# Side-chain swaps in a minibinder for a bacterial GAF domain-containing protein

The target is a bacterial GAF domain-containing protein.

Target sequence: MNEINTKSIEIPELLTSGWQTMLDLVSEDEQIPASLIMRLSESTIDVFVTSNSLYNPYFIGDKEALGKGLYCETVISTQSNLLVENALNDEQWCNNPDTNYGMISYFGCPICWPNGEPFGTICVLDSKENKYSEKLYKNLNLLRLAIEANLKSLYQLKVIEAKDKHLSRDPSLM

Starting minibinder sequence: MSPAAFLLTRFLARHREHKRLFAEAERSGRYSDAEVEQARINRDITFGVFSDSLRAAQADGGYADQVAEFFRLNP

Backbone model:
């Protein structure tokens, strides 16, 4: 089989450190406690990168089971951006597990592998009502595009590695 | 300043700061080999963030005017 298993692709530390630098700037500029990159696994959604910002309750490696109505779960399932200005005023969101972290507002974008499979989300959260700004919407989308370009490069490297493995197993093609 | 021009300007400034910090760490002799290596890594991380973000903005037609603004403001 020559299928690429995207869930097994490791993201290099140089890239995740860069992603953290992006999130730190977003949190600083928006004056919010949390900016996150979440990664979908088979049965959970995991905090993959988290901003180094004051009062951020999310730690790398935190996991939540799918099926609980998480903000990021909705972003992934709809493949659409999500804005929740105040979860406490919304029947759909008022019992969302992220409110247990004190996070009542959310904006997030889906992140996909080049084959269309979901990777996860890039998102921001606040403990206060917040509609965010056109600046934030555009810049989070730009960062999403940069992250997807990184994923494309990793994916293409795996394709190249698979082709090289086939060539070395059949020397007659050399 | 447009949102992407502002973001790119901030990323460029952060890279330039870490470029200076690495150069100082390398020249001064006041830092351990590990500290100099970390400064070099930070320079490379911030360069990657800037260059990856700029490339993404250049590849997307929706950011073209903002990229042009960025270059005008950061010659």

All structures, and the effect of every sequence change, were inferred from computational predictions rather than measured.

## The nonpolar face and its neighbors

The first round made the swap Pro3Phe in binder helix 1, which was expected to enhance affinity. Proline had rested against target Lys135 and Lys138, with a backbone hydrogen bond to Asn139. The binder shifted, and the phenylalanine ring settled among target Leu25, Val26, Asn139, Leu142 and Leu143. Binder Leu7 moved from target Asn139 and Leu143 to Met22, while binder Ala4 lost its backbone hydrogen bond to Asn139. Covering this largely hydrophobic patch with a broad ring probably helped, and the variant became the best design so far.

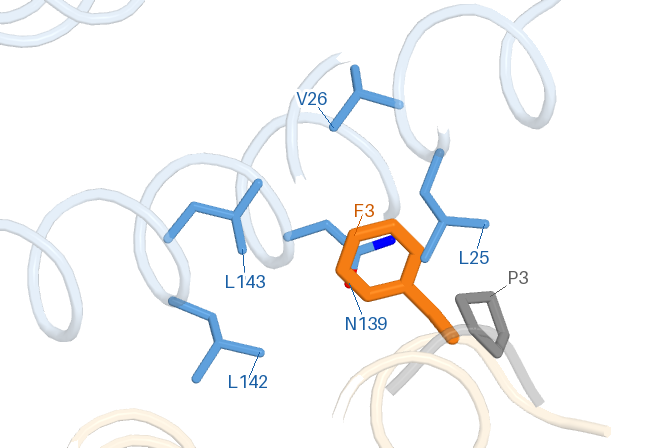
Pro3Phe near target Leu25, Val26, Asn139, Leu142 and Leu143, with the old binder laid onto the new pose, the old side chain gray, the new one orange and target residues blue. These views use one predicted model apiece and draw its polar contacts as dashes; the text goes by what most predictions agree on, which may be fewer bonds.

Tyr63Ile, in binder helix 3, was predicted to be strongly deleterious and was discarded. The tyrosine had lain against target Lys138 and Leu142, hydrogen bonding to Asn139 and the Lys138 backbone. With isoleucine, the complex could not be modelled reliably. The shorter side chain has neither ring nor hydroxyl, and either loss could have mattered.

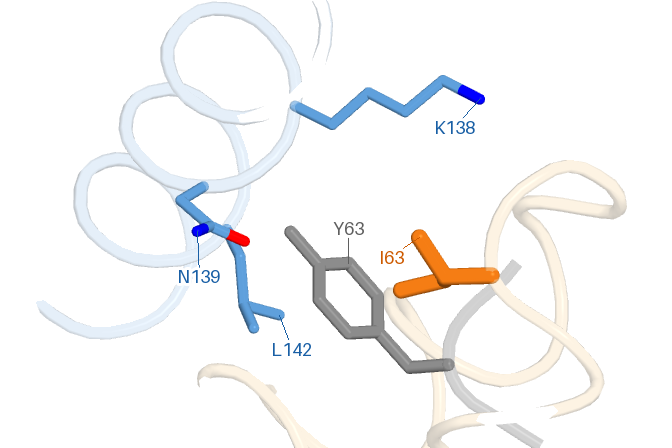
Tyr63Ile beside target Lys138, Asn139 and Leu142.

Next came Ser53Trp in binder helix 2, which was expected to reduce affinity and was also dropped. Serine had only grazed target Met22, Leu142 and Ala146, whereas tryptophan pressed against Leu142, Leu143 and Ala146. Binder Phe3 lost touch with target Leu142, although binder Leu7 and Thr46 picked up target Thr21 and Leu14, respectively. The large indole may have crowded the interface despite adding contact.

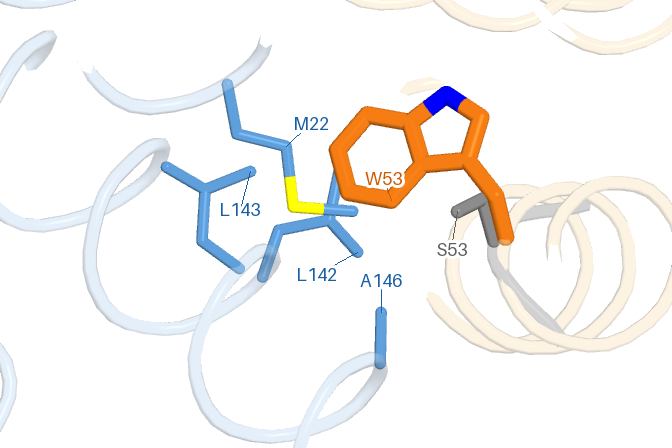
Ser53Trp with target Met22, Leu142, Leu143 and Ala146.

For Phe11Arg, in binder helix 1, the prediction was a large reduction in affinity. The ring had covered target Gly18, Thr21 and Met22, and the arginine variant had no dependable placement on the target. Glycine leaves a flat spot on a helix that suits an aromatic ring, and a charge there would probably be costly to bury. Phe11 stayed.

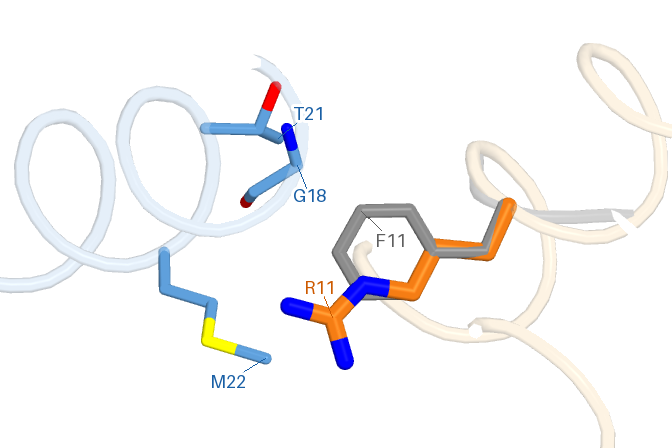
Phe11Arg near target Gly18, Thr21 and Met22, with the variant laid onto the earlier design's pose.

## The junction of helices 2 and 3

Ala56Leu + Gly62Ala was predicted to be beneficial and became the best design so far. Leu56, in binder helix 2, met target Leu145 and Ala146 as alanine had, while position 62, in helix 3, still only brushed target Lys138. The binder's loop residue Asp60 gained a salt bridge to that lysine. Smaller rearrangements accompanied this, including the loss of a hydrogen bond between binder Asp52 and target Asn150. This round alone could not divide the credit between the swaps.

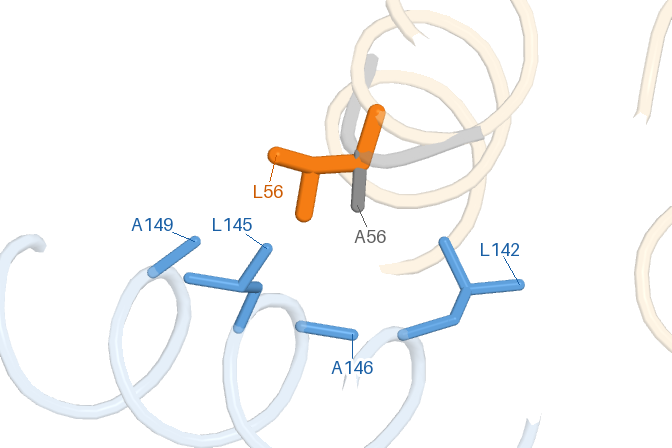
Ala56Leu with target Leu142, Leu145, Ala146 and Ala149.

Ala62Gly, which restored the glycine while keeping Leu56, was expected to reduce affinity sharply. Position 62 lost its faint contact with target Lys138, and the salt bridge from binder Asp60 disappeared. Alanine favors a helix more than flexible glycine does, so it may have steadied the segment bearing binder Asp60 and Tyr63. Ala62 therefore mattered, at least alongside Leu56, and both were retained.

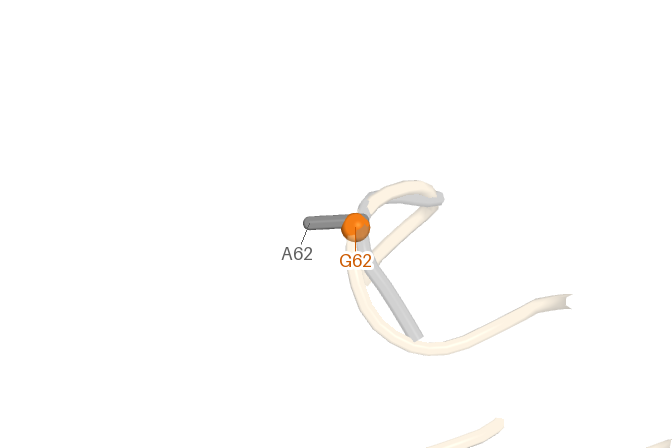
Ala62Gly, with the old binder laid onto the new pose and no target residue close enough to be drawn.

## The edges of the interface

In binder helix 1, Phe6Lys was expected to enhance affinity and was carried forward. Phenylalanine had leaned on target Leu25; lysine kept that contact and added a salt bridge to Asp29. Contact with target Thr21 passed from binder Leu7 to Arg10. Lysine plausibly suited this boundary between nonpolar and acidic surface, with its hydrocarbon stem beside the leucine and its polar tip beyond it.

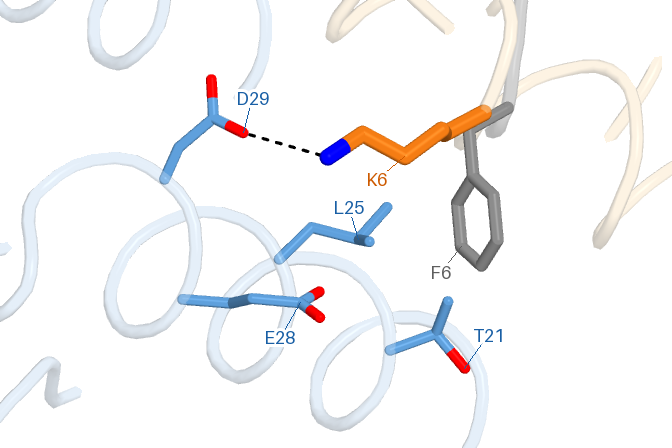
Phe6Lys near target Thr21, Leu25, Glu28 and Asp29.

Lengthening an acidic side chain in binder helix 2 with Asp52Glu was predicted to be neutral. Both residues rested on target Ala149, and binder Thr46 lost contact with target Leu14. The extra length found no new partner, and Asp52 was kept.

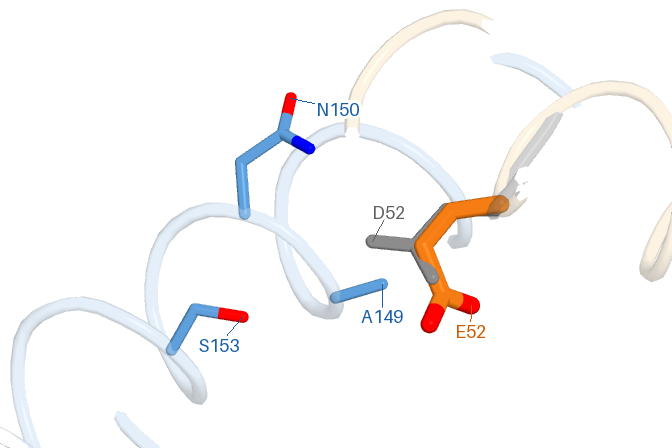
Asp52Glu beside target Ala149, Asn150 and Ser153.

Asp52Arg reversed the charge at the same position and was predicted to be highly deleterious. Arginine preserved the contact with target Ala149 and even added a hydrogen bond to Ser153. Binder Thr46 again left target Leu14, but that had been harmless with glutamate, so the contacts did not explain the result. The positive charge or greater bulk may have been responsible, and the swap was rejected.

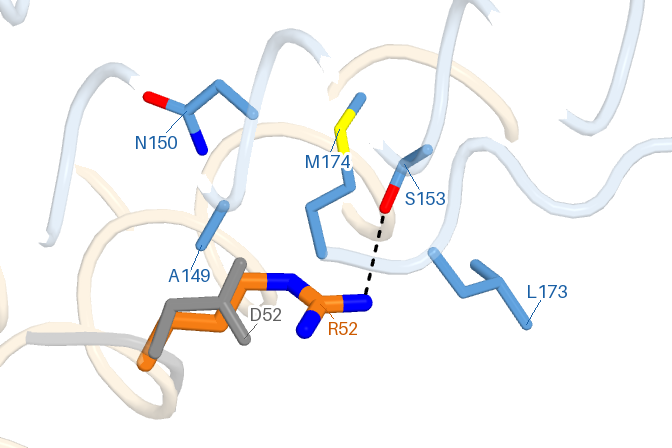
Asp52Arg with target Ala149, Asn150, Ser153, Leu173 and Met174.

## Helix 1 along target Leu25

A steep loss of affinity was expected from Phe3Met. Methionine still reached target Asn139 and Leu143, but gave up Leu25 and Val26. Farther away, binder Asp60 lost its salt bridge to target Lys138, and binder Tyr63 traded its hydrogen bonds with target Asn139 for bonding to the Leu142 backbone. A slim, flexible chain apparently could not span the patch as the ring did, so Phe3 remained.

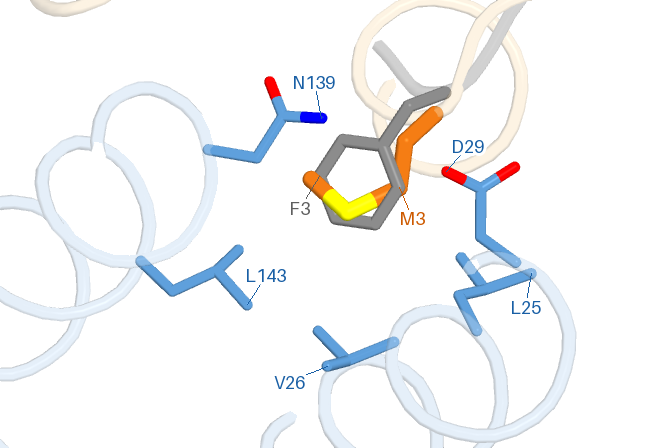
Phe3Met among target Leu25, Val26, Asp29, Asn139 and Leu143.

Arg10Asn left predicted affinity essentially unchanged and was not adopted. Binder Arg10 had touched target Thr21 and Leu25, while the shorter asparagine reached only Thr21. Binder Lys6 lost its salt bridge to target Asp29, but binder Phe3 gained contact with Asp29 and binder Leu7 with target Leu143. These changes may have balanced out, or the lost contacts may have contributed little.

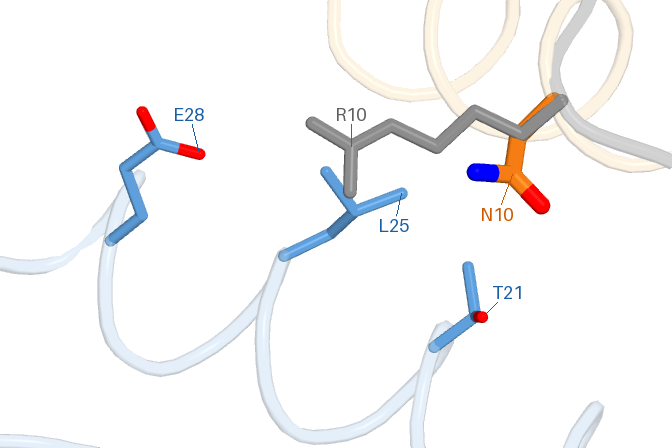
Arg10Asn near target Thr21, Leu25 and Glu28.

## Helix 2 opposite target Ala146

The swap Ser53Val was predicted to be neutral, and serine stayed. Binder Ser53 had only skimmed target Ala146, and valine made similarly light contact with Ala146 and Met22. Together with the tryptophan result, this suggested room for a small side chain, polar or not, but too little for a bulky one.

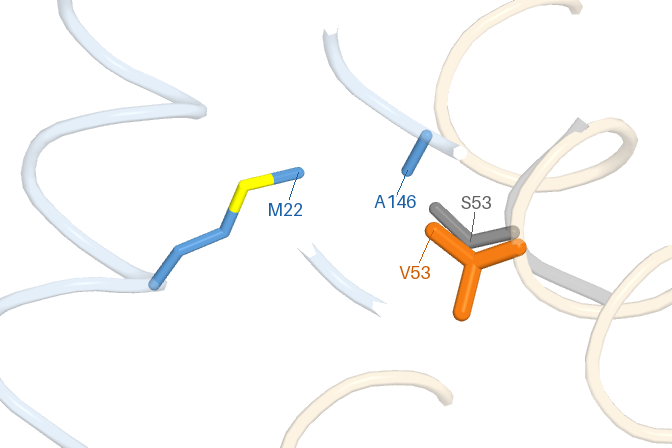
Ser53Val facing target Met22 and Ala146.

With Leu56Phe, no appreciable change in affinity was expected. The ring kept leucine's contacts with target Leu145 and Ala146 and extended to Ala149, while binder Phe3 gained contact with target Asp29. Leucine seemed to cover the useful part of this surface already, and the best design so far was unchanged.

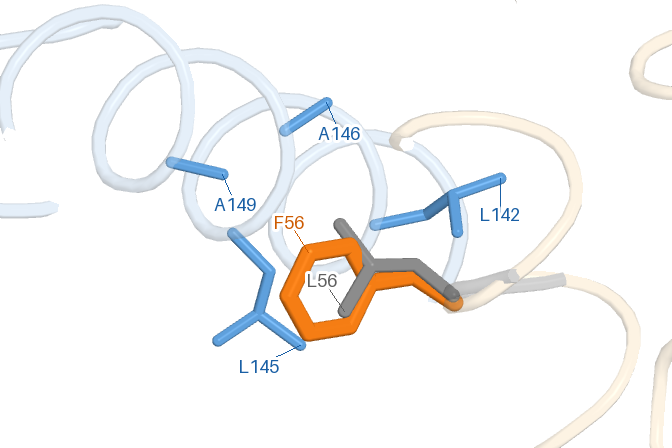
Leu56Phe beside target Leu142, Leu145, Ala146 and Ala149.

## The polar flank of helix 1

Lys6His was predicted to be neutral and was set aside. Histidine stayed against target Leu25 without forming the salt bridge to Asp29, which binder Phe3 now touched. As in the Arg10Asn round, the bridge appeared dispensable. Lysine's advantage over phenylalanine may thus have come more from placing a polar group at this edge than from a particular charge pair.

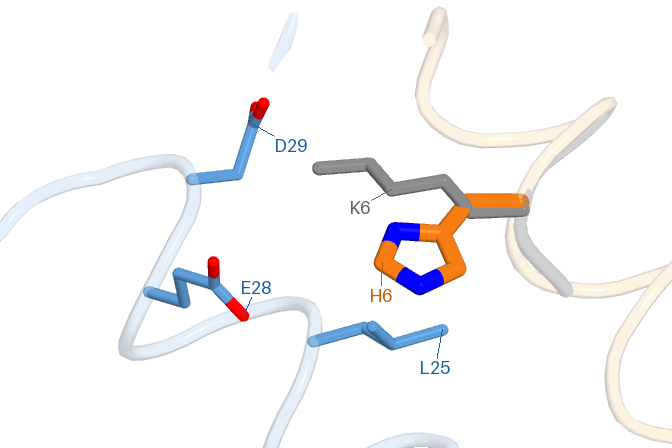
Lys6His near target Leu25, Glu28 and Asp29.

Arg14Ser was expected to leave affinity about where it was, and Arg14 was kept. This binder arginine had hydrogen bonded to target Ser17 and the backbone of target Leu14. Serine made no lasting contact, and binder Thr46 also lost its contact with target Leu14. The hydrogen bonds probably added little, as is common where water can replace them.

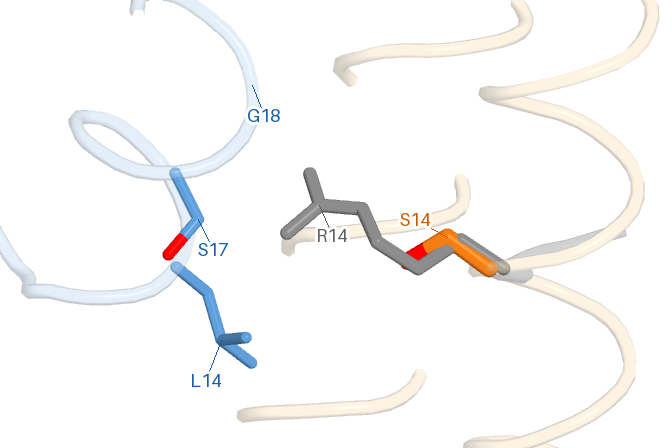
Arg14Ser with target Leu14, Ser17 and Gly18.

## The complex and the target's preferences

The best design overall carried Pro3Phe + Phe6Lys + Ala56Leu + Gly62Ala. Its interface was modelled with confidence, and it was expected to have much higher affinity than the starting design.

Final sequence: MSFAAKLLTRFLARHREHKRLFAEAERSGRYSDAEVEQARINRDITFGVFSDSLRLAQADGAYADQVAEFFRLNP

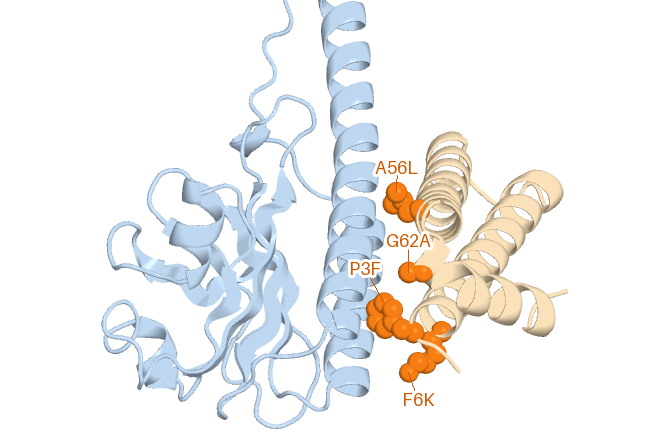
The whole final complex, with the target pale blue, the binder pale orange and the side chains that differ from the start shown as orange spheres.

The predictions favored aromatic residues at the binder positions that carried the interface: Phe3 across target Leu25, Val26, Asn139 and Leu143; Phe11 over target Gly18, Thr21 and Met22; and Tyr63 against target Lys138 and Leu142, hydrogen bonding to Asn139. They also favored helix-supporting alanine at binder position 62, despite its minimal contact. Binder Leu7 and Ile45 supplied further hydrophobic contact but were never varied.

Elsewhere on the binder, the predictions preferred a polar residue at position 6, beside target Leu25 and Asp29, and a small one at 53. They accepted leucine or phenylalanine at 56, either acidic residue at 52, and shorter polar side chains at 10 and 14. They argued against proline or methionine at 3, arginine at 11 or 52, tryptophan at 53, glycine at 62 and isoleucine at 63.